# Mutational analysis of a minibinder against a CopG family protein

The target was a ribbon-helix-helix protein of the CopG family from the Rhizobium/Agrobacterium group.

Target sequence: MHLAENDNAATLTLVTNEETVARYRALRKQLDVESDAELVDLALEARDHSSLRTAANATQTKMATSLSLTLPRETLATLAEERMRTGKSYEETIREALRMLASLALSEPAFTAIELAS

Starting minibinder sequence: SKKVSPEKQKKIDAAIAEFKAAGDDQKNREAAIAKVHKVFGYSEKSAKKLGKSNAKYIKDNGADIYDVVERIIYNNA

A model of the two together, with the target as the first chain:
């Protein structure tokens, strides 16, 4: 985690896959969001309201691409609490949240954990 | 198939009626769909963004409002 611009935000750098970065970029454009915080907060909200579970599917995708997000303290605290509760990394939590948001915002086909494994 | 409480369905049906009443008014279409998201607890700000996205999808693809709402219910019920 890098130094923040101020006491209320910090830069979180994730090492993830190209699919996730592409999804992030597409969602940013589709939702016309103005900040990383707006997109991540919406994604976490979508995950919290969803009854669907997604599986992280990185079987065919290399985890070697960096994504840097400037996030407010409140969002970082939520991610830290989630990590303590679930054991999932920040990258995994955000990647899953973005997939859920994409099902709502990009009008992609509905999916389940079983379908993702195929 | 996913279902919602009668109270939620009543609110969703009212939002669909609002969408239909909007005709080609894209801002009113967006607001109507945003209300469907609010039924599932999304904040006003988030519901606005999602409503805009779904209204754009309907416009771009000629999609049926009932299919879009069914997808929202499926993902959030």
């Amino acid at each position: 985690m890098h130094l923040a611009e101020n006491d209320n935000a910090a830069t979180l750098t994730l090492v993830t896959n190209e699919e996730t970065v592409a999804r992030y970029r597409a969602l940013r454009k589709q939702l016309d969001v103005e900040s990383d915080a707006e997109l991540v907060d919406l994604a976490l909200e979508a995950r919290d309201h969803s009854s669907l579970r997604t599986a992280a599917n990185a079987t065919q995708t290399k985890m070697a691409t960096s994504l840097s997000l400037t996030l407010p303290r409140e969002t970082l605290a939520t991610l830290a609490e989630e990590r303590m509760r679930t054991g999932k990394s920040y990258e995994e939590t955000i990647r899953e949240a973005l997939r859920m948001l994409a099902s709502l915002a990009l009008s992609e086909p509905a999916f389940t954990a079983i379908e993702l494994a195929s | 198939s996913k279902k919602v409480s009668p109270e939620k369905q009543k609110k969703i049906d009212a939002a669909i009626a609002e969408f239909k009443a909007a005709g080609d008014d894209q801002k009113n279409r967006e607001a109507a769909i945003a209300k469907v998201h609010k039924v599932f607890g999304y904040s006003e700000k988030s519901a606005k963004k999602l409503g805009k996205s779904n209204a754009k999808y309907i416009k771009d693809n000629g999609a049926d409002i009932y299919d879009v709402v069914e997808r929202i219910i499926y993902n959030n019920a």

All structures and effects on binding described here were computed, and none was measured.

## 1. L50D and Y74K

The first design combined L50D and Y74K and was predicted to be severely damaging relative to the starting sequence, the initial baseline. Binder Leu50, in helix 3, had rested against target Leu42, and binder Tyr74, in helix 4, against target Ala110. No reliable binding arrangement emerged for the variant. Placing charges at these nonpolar contacts was plausibly costly, although the two effects could not be separated.

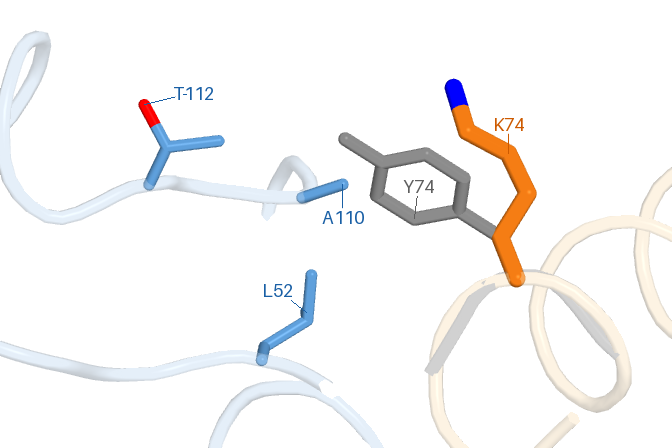
Y74K laid onto the earlier design's pose, with the old side chain in gray, the new one in orange and target Leu52, Ala110 and Thr112 in blue. The close-ups each come from a single predicted structure, whose polar contacts are dashed; the text follows the consensus of the predictions, so the two can differ.

## 2. Y42F and N75F

Together, Y42F and N75F were predicted to be advantageous. In the binder loop before helix 3, Phe42 touched target Glu45, Ala46 and His49 just as tyrosine had. In helix 4, Phe75 kept the backbone hydrogen bond to target Ser50 and extended its contacts from target Leu104 to Leu52, Met100 and Ser103. Covering this largely nonpolar patch was a likely, though not isolated, source of the gain. Both mutations entered the baseline.

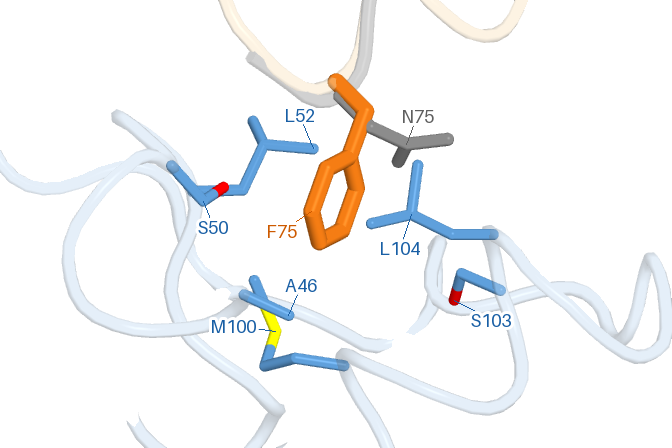
N75F with target Ala46, Ser50, Leu52, Met100, Ser103 and Leu104.

## 3. F42Y and L50A

The pairing of F42Y with L50A was predicted to be highly damaging. Binder Phe42 had lain against target Glu45, Ala46 and His49, and binder Leu50 against target Leu104, but the variant could not be placed with confidence. Since the starting design had accommodated Tyr42, suspicion fell mainly on alanine being too short to fill the space at position 50.

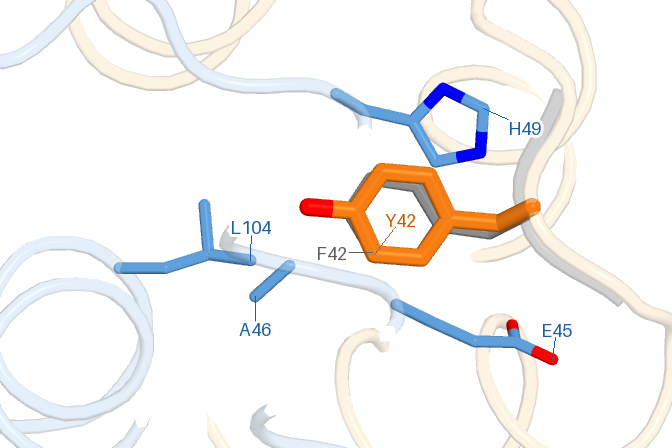
F42Y with target Glu45, Ala46, His49 and Leu104.

## 4. K56Q and F75K

A damaging effect was predicted for K56Q with F75K. In binder helix 3, Lys56 had only grazed target Gln30, and glutamine made no lasting contact. Binder Lys75 retained the backbone bond to target Ser50 and still met Leu52, Ser103 and Leu104, but not Met100. A charged amine probably suited this nonpolar patch less well than an aromatic ring.

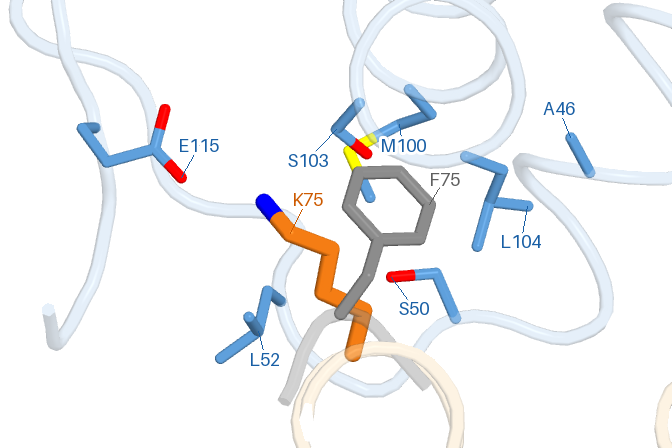
F75K with target Ala46, Ser50, Leu52, Met100, Ser103, Leu104 and Glu115.

## 5. S43K

On its own, S43K was predicted to be advantageous. This binder loop position kept its backbone hydrogen bond to target Glu45, and the longer side chain now also lay against that residue. Binder Phe75 additionally reached target Ala46. No salt bridge appeared, so the benefit may have come from added contact surface more than from charge. Lys43 was carried forward.

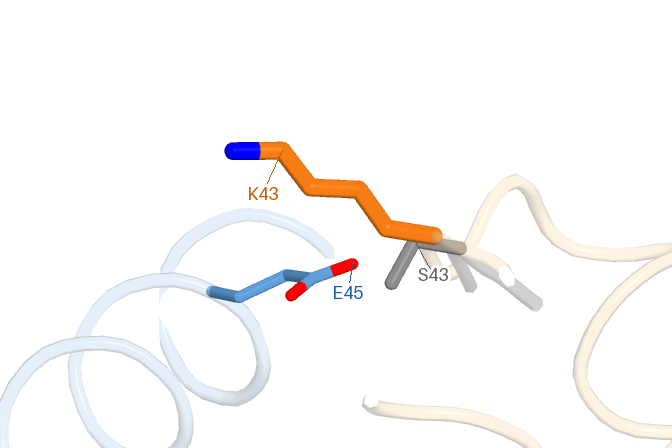
S43K beside target Glu45.

## 6. H37Y and E70K

The design carrying H37Y and E70K was predicted to be advantageous. In binder helix 2, His37 had scarcely reached target Leu104, whereas tyrosine rested on it and hydrogen-bonded to its backbone. Position 70, in helix 4, made no persistent target contact in either form, which favored Tyr37 as the explanation without proving it.

Elsewhere, binder Leu50 gained target Ala105, and binder Asn54 and Tyr57 met target Leu106, while contacts with target Leu31, Ala46 and Ser107 lapsed. This design became the baseline.

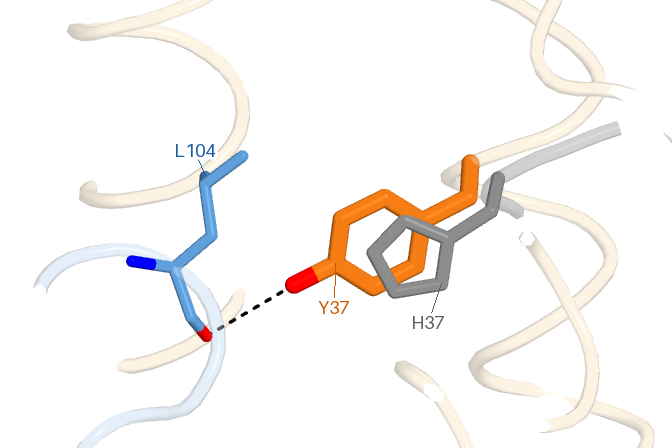
H37Y beside target Leu104.

## 7. R71M

R71M was predicted to be tolerated, with no appreciable change. In binder helix 4, Arg71 had hydrogen-bonded to the backbone of target Ser103 and Glu108 and touched Ser103, Leu106 and Ala110. Methionine gave up these bonds and settled against target Leu104 and Leu106. Nonpolar contact may have compensated, as may new interactions of binder Lys49 with target Leu31 and binder Ser53 with target Ala105. The baseline kept arginine.

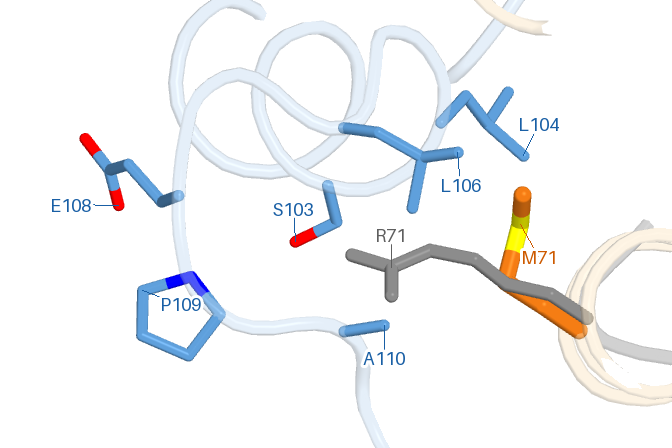
R71M with target Ser103, Leu104, Leu106, Glu108, Pro109 and Ala110.

## 8. Y37R and S53T

Combining Y37R with S53T was predicted to be strongly damaging. Binder Arg37 preserved the bond to the target Leu104 backbone but no longer lay against that residue. In helix 3, binder Ser53 had hydrogen-bonded to target Gln30 and the Ala105 backbone; threonine touched these and Leu31 without forming the bonds.

Binder Leu50 and Asn54 also lost target Leu104 and Leu106, respectively, although binder Asn76 gained a bond to the target His49 backbone. Either the missing ring or crowding by threonine's methyl group could have been responsible.

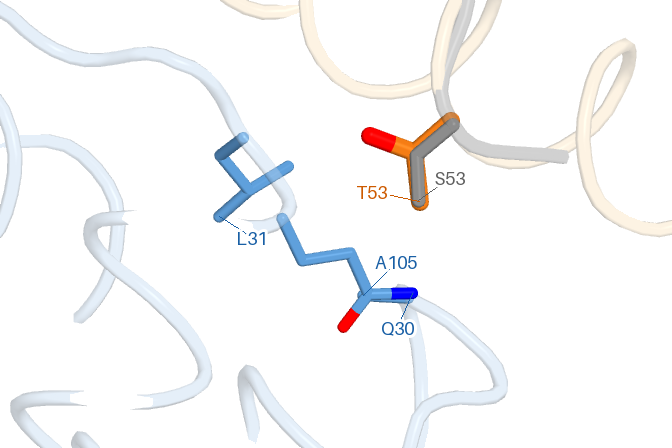
S53T with target Gln30, Leu31 and Ala105.

## 9. K49E and Y57W

K49E and Y57W, both in helix 3, were predicted to be tolerated as a pair. Binder Lys49 had formed a salt bridge with target Glu38 and a hydrogen bond to the Asp32 backbone, whereas glutamate merely brushed target Leu31 and Leu42. Binder Trp57 contacted target Ser107 in place of Leu106, which binder Asn54 and Val68 also left, and binder Tyr37 lost its hydrogen bond.

Binder Ser53 and Arg71 gained interactions with target Gln30 and Ser107, respectively, but the contacts did not readily explain the neutral result. Neither mutation was retained.

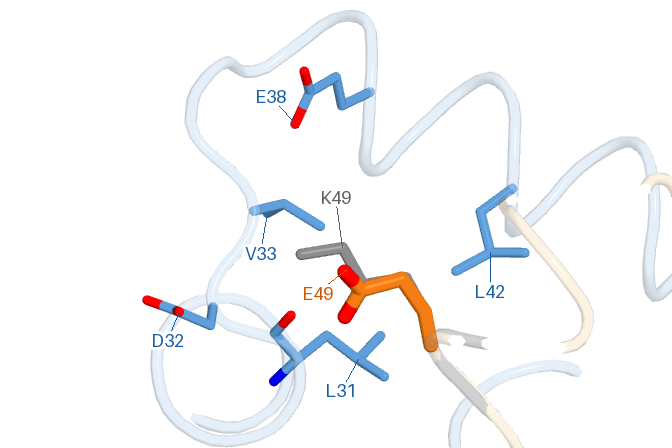
K49E with target Leu31, Asp32, Val33, Glu38 and Leu42.

## 10. V68W and N76Q

For V68W with N76Q, both in helix 4, the predicted effect was severely damaging. Binder Val68 had touched target Leu106, but tryptophan found no stable partner. Binder Gln76 rested on target Leu104, which asparagine had only skimmed. Binder Asn54 and Tyr57 also lost target Leu106, with Tyr57 shifting to Ser107, and binder Arg71 lost its bond to target Ser103. The bulky indole may have disturbed the fit around Leu106, though its effect was not isolated.

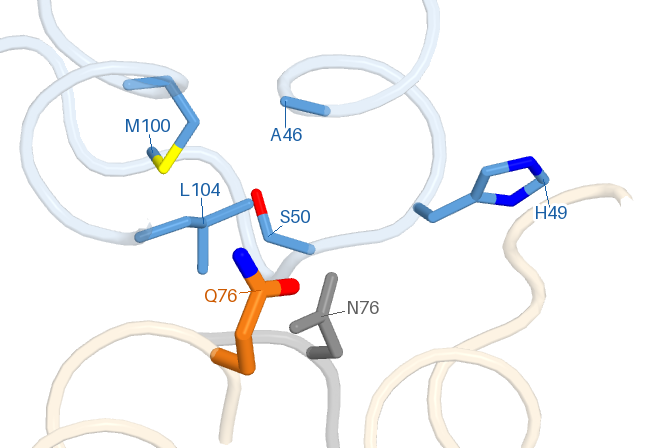
N76Q with target Ala46, His49, Ser50, Met100 and Leu104.

## 11. S53L

The single mutation S53L was predicted to be highly damaging. Like threonine, leucine touched target Gln30, Leu31 and Ala105 but lacked serine's hydrogen bonds. Binder Leu50 lost target Leu104 and Ala105, and binder Asn54 lost target Leu106, while binder Lys49 gained a bond to the target Leu31 backbone. The site appeared to need a small polar residue, with extra bulk displacing neighboring contacts.

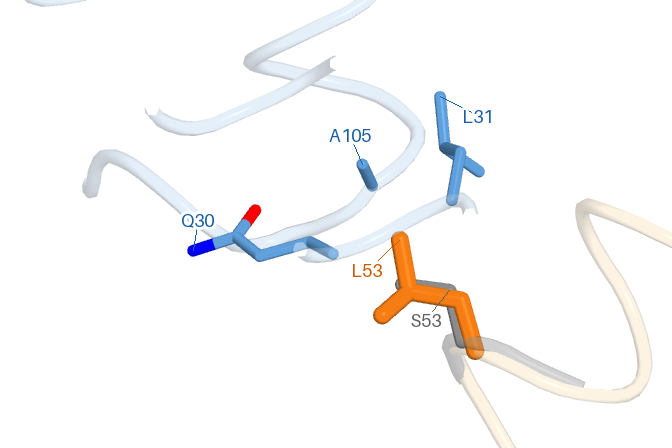
S53L with target Gln30, Leu31 and Ala105.

## 12. K49Y and N76L

Introducing K49Y and N76L was predicted to be advantageous. Binder Tyr49 exchanged lysine's salt bridge and backbone-directed bond for contact with target Leu31, Val33, Glu38 and Leu42, plus a hydrogen bond to Glu38. Tyrosine seemed well matched to a nonpolar patch bordered by an acid. Binder Leu76 turned asparagine's glancing contacts into firm ones with target His49 and Leu104. Either mutation could have contributed, and both joined the baseline.

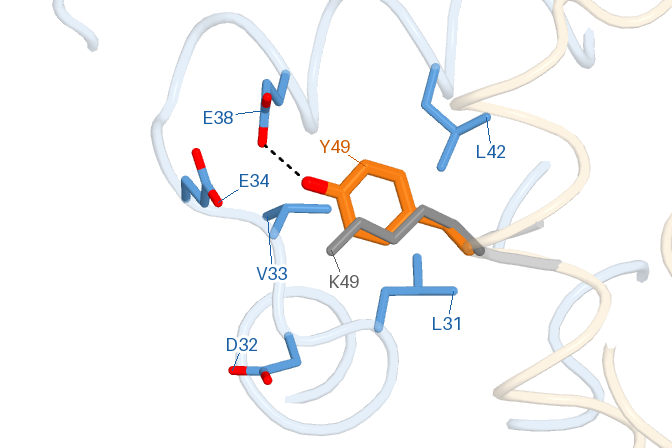
K49Y with target Leu31, Asp32, Val33, Glu34, Glu38 and Leu42.

## 13. R71L and F75Y

R71L with F75Y was predicted to be tolerated, leaving binding essentially unchanged. Binder Leu71 traded arginine's interactions with target Ser103, Leu106 and Ala110 for contact with Leu116. Binder Tyr75 lost target Met100 and the backbone bond to Ser50, but remained bonded to Ser51, kept Leu52, Ser103 and Leu104, and reached Glu115. The ring apparently still covered enough of the patch. The baseline was unchanged.

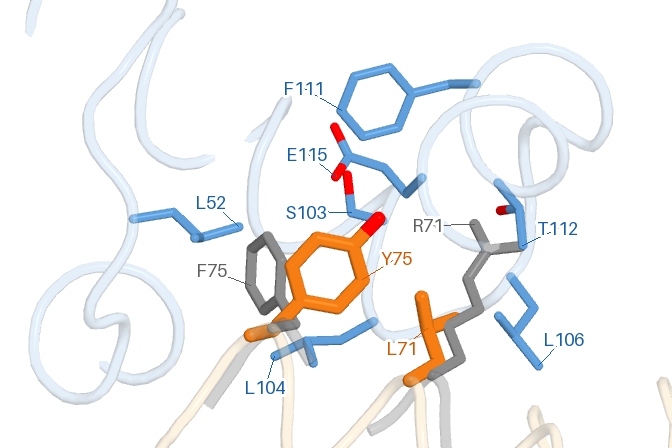
F75Y and R71L with target Leu52, Ser103, Leu104, Leu106, Phe111, Thr112 and Glu115.

## 14. Y37F and F75I

The prediction for Y37F and F75I was that they would be tolerated. Binder Phe37 stayed against target Leu104 without the hydrogen bond, suggesting that the ring mattered more than the hydroxyl. Binder Ile75 reproduced phenylalanine's backbone bonds and its contacts with target Leu52, Met100, Ser103 and Leu104, so aromaticity seemed unnecessary there. Neither mutation was adopted.

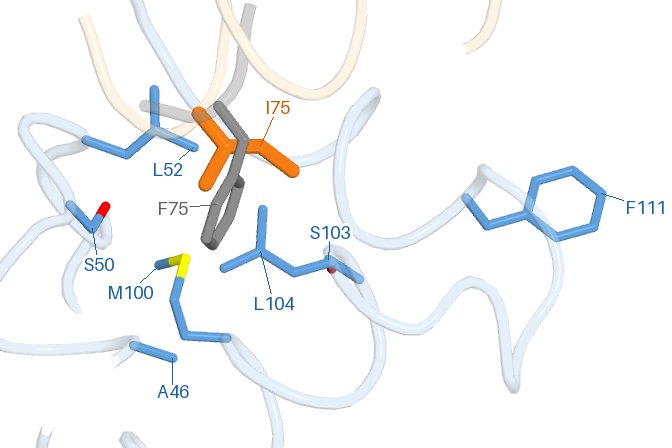
F75I with target Ala46, Ser50, Leu52, Met100, Ser103, Leu104 and Phe111.

## 15. F42Q and Y74F

F42Q together with Y74F was predicted to be strongly damaging. Binder Gln42 only grazed target Glu45 and His49 and lost Ala46, while binder Phe74 left target Leu52 for a faint contact with Phe111. The bonds from binder Phe40 to target His49 and binder Arg71 to target Ser103 disappeared, and binder Leu50 parted from target Leu42. The ring at position 42 may have braced this region, although a role for the Tyr74 hydroxyl could not be excluded.

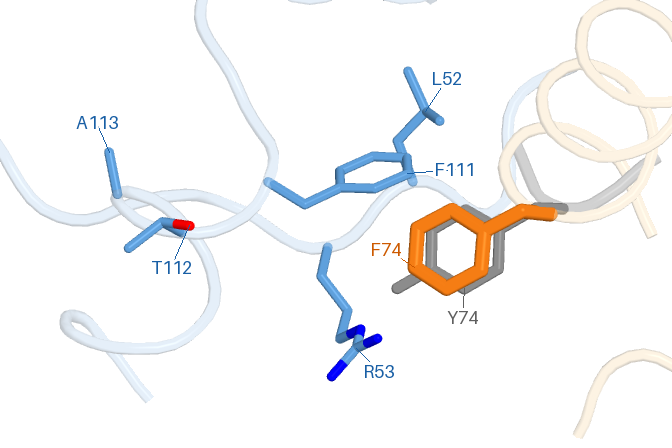
Y74F with target Leu52, Arg53, Phe111, Thr112 and Ala113.

## 16. K43Q

K43Q was predicted to be tolerated, with no clear gain or loss. Glutamine maintained both the backbone bond and the side-chain contact with target Glu45, supporting the inference that length mattered more than positive charge. Lys43 remained in the baseline.

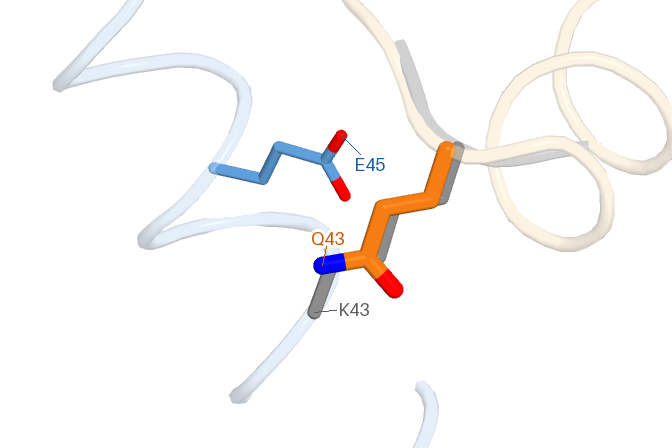
K43Q beside target Glu45.

## 17. F42A and V68T

A severely damaging outcome was predicted for F42A with V68T. Binder Ala42 retained only a trace of contact with target Glu45, and the more polar binder Thr68 no longer held target Leu106. Binder Leu50 lost target Leu42, as it had in the design with Gln42, and binder Phe75 lost target Met100. This again implicated the ring at position 42, without separating it from the change at 68.

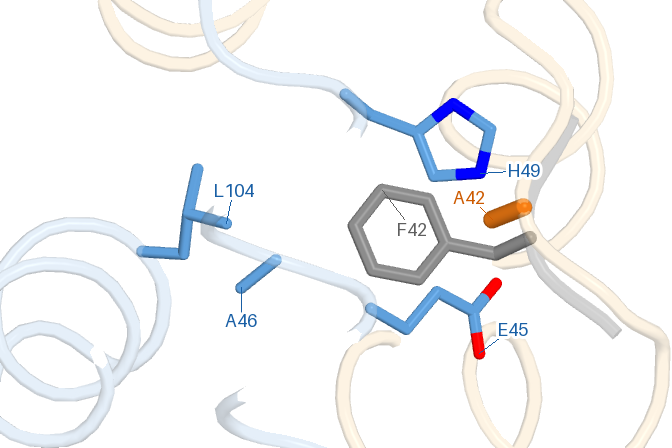
F42A with target Glu45, Ala46, His49 and Leu104.

## 18. K43L and R71K

The combination of K43L and R71K was predicted to be tolerated. Binder Leu43 interacted with target Glu45 as lysine had, despite being uncharged. Binder Lys71 kept target Leu106 but lost Ala110 and the bond to Ser103. Both positions thus appeared permissive toward fairly long side chains, and the baseline stood.

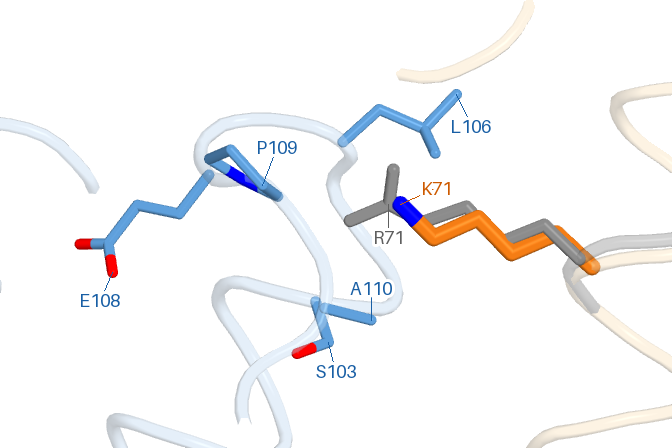
R71K with target Ser103, Leu106, Glu108, Pro109 and Ala110.

## 19. L50Q and V68F

L50Q paired with V68F was predicted to be highly damaging. Binder Leu50 had nestled among target Leu42, Leu104 and Ala105, whereas glutamine only skimmed Leu31, Leu101, Leu104 and Ala105. Binder Tyr49 lost target Leu31, and binder Ser53 lost its bond to target Ala105. Because binder Phe68 still touched target Leu106, a polar amide in the hydrophobic site at position 50 was the likelier cause.

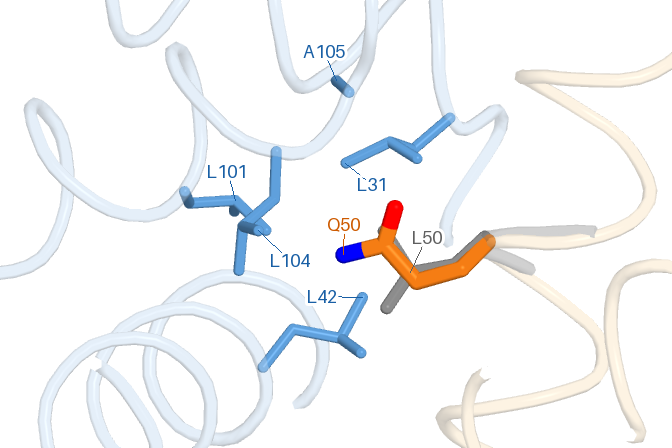
L50Q with target Leu31, Leu42, Leu101, Leu104 and Ala105.

## The resulting design and the preferences of the target

The best overall was design 12, which carried H37Y, Y42F, S43K, K49Y, E70K, N75F and N76L. It had a confidently modelled interface, and its mutations were predicted to be strongly advantageous relative to the start.

Final sequence: SKKVSPEKQKKIDAAIAEFKAAGDDQKNREAAIAKVYKVFGFKEKSAKYLGKSNAKYIKDNGADIYDVVKRIIYFLA

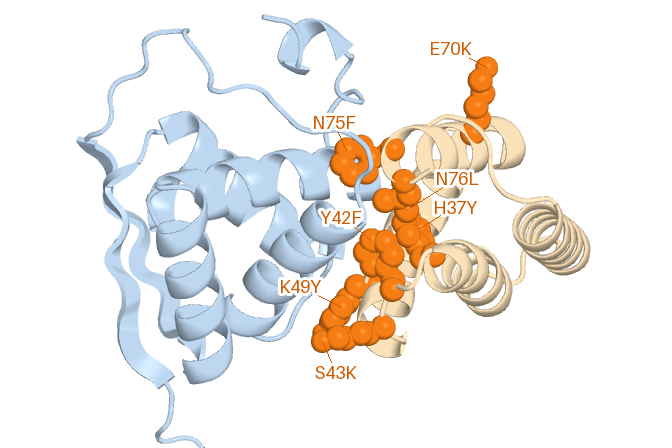
The final complex, with the target in pale blue, the binder in pale orange and side chains that differ from the start as orange spheres.

The predictions favored hydrophobic coverage centered on target Leu104. On the binder, this meant leucine at position 50, an aromatic ring at 37, and phenylalanine, tyrosine or isoleucine at 75, with Leu76 alongside. They also favored a ring at binder position 42 against target Glu45, Ala46 and His49, tyrosine at 49 across target Leu31, Val33, Glu38 and Leu42, and valine at 68 against target Leu106. Among polar contacts, binder Ser53 appeared especially important, being small enough to fit while bonding to target Gln30 and Ala105. Binder position 43 accepted several side chains longer than serine, and position 71 accepted both basic and nonpolar ones.

The predictions argued most directly against added bulk at binder position 53. With less certainty, since these mutations came in pairs, they disfavored small or polar residues at 50, removal of the ring at 37 or 42, lysine at 75, and replacement of Val68 or Tyr74.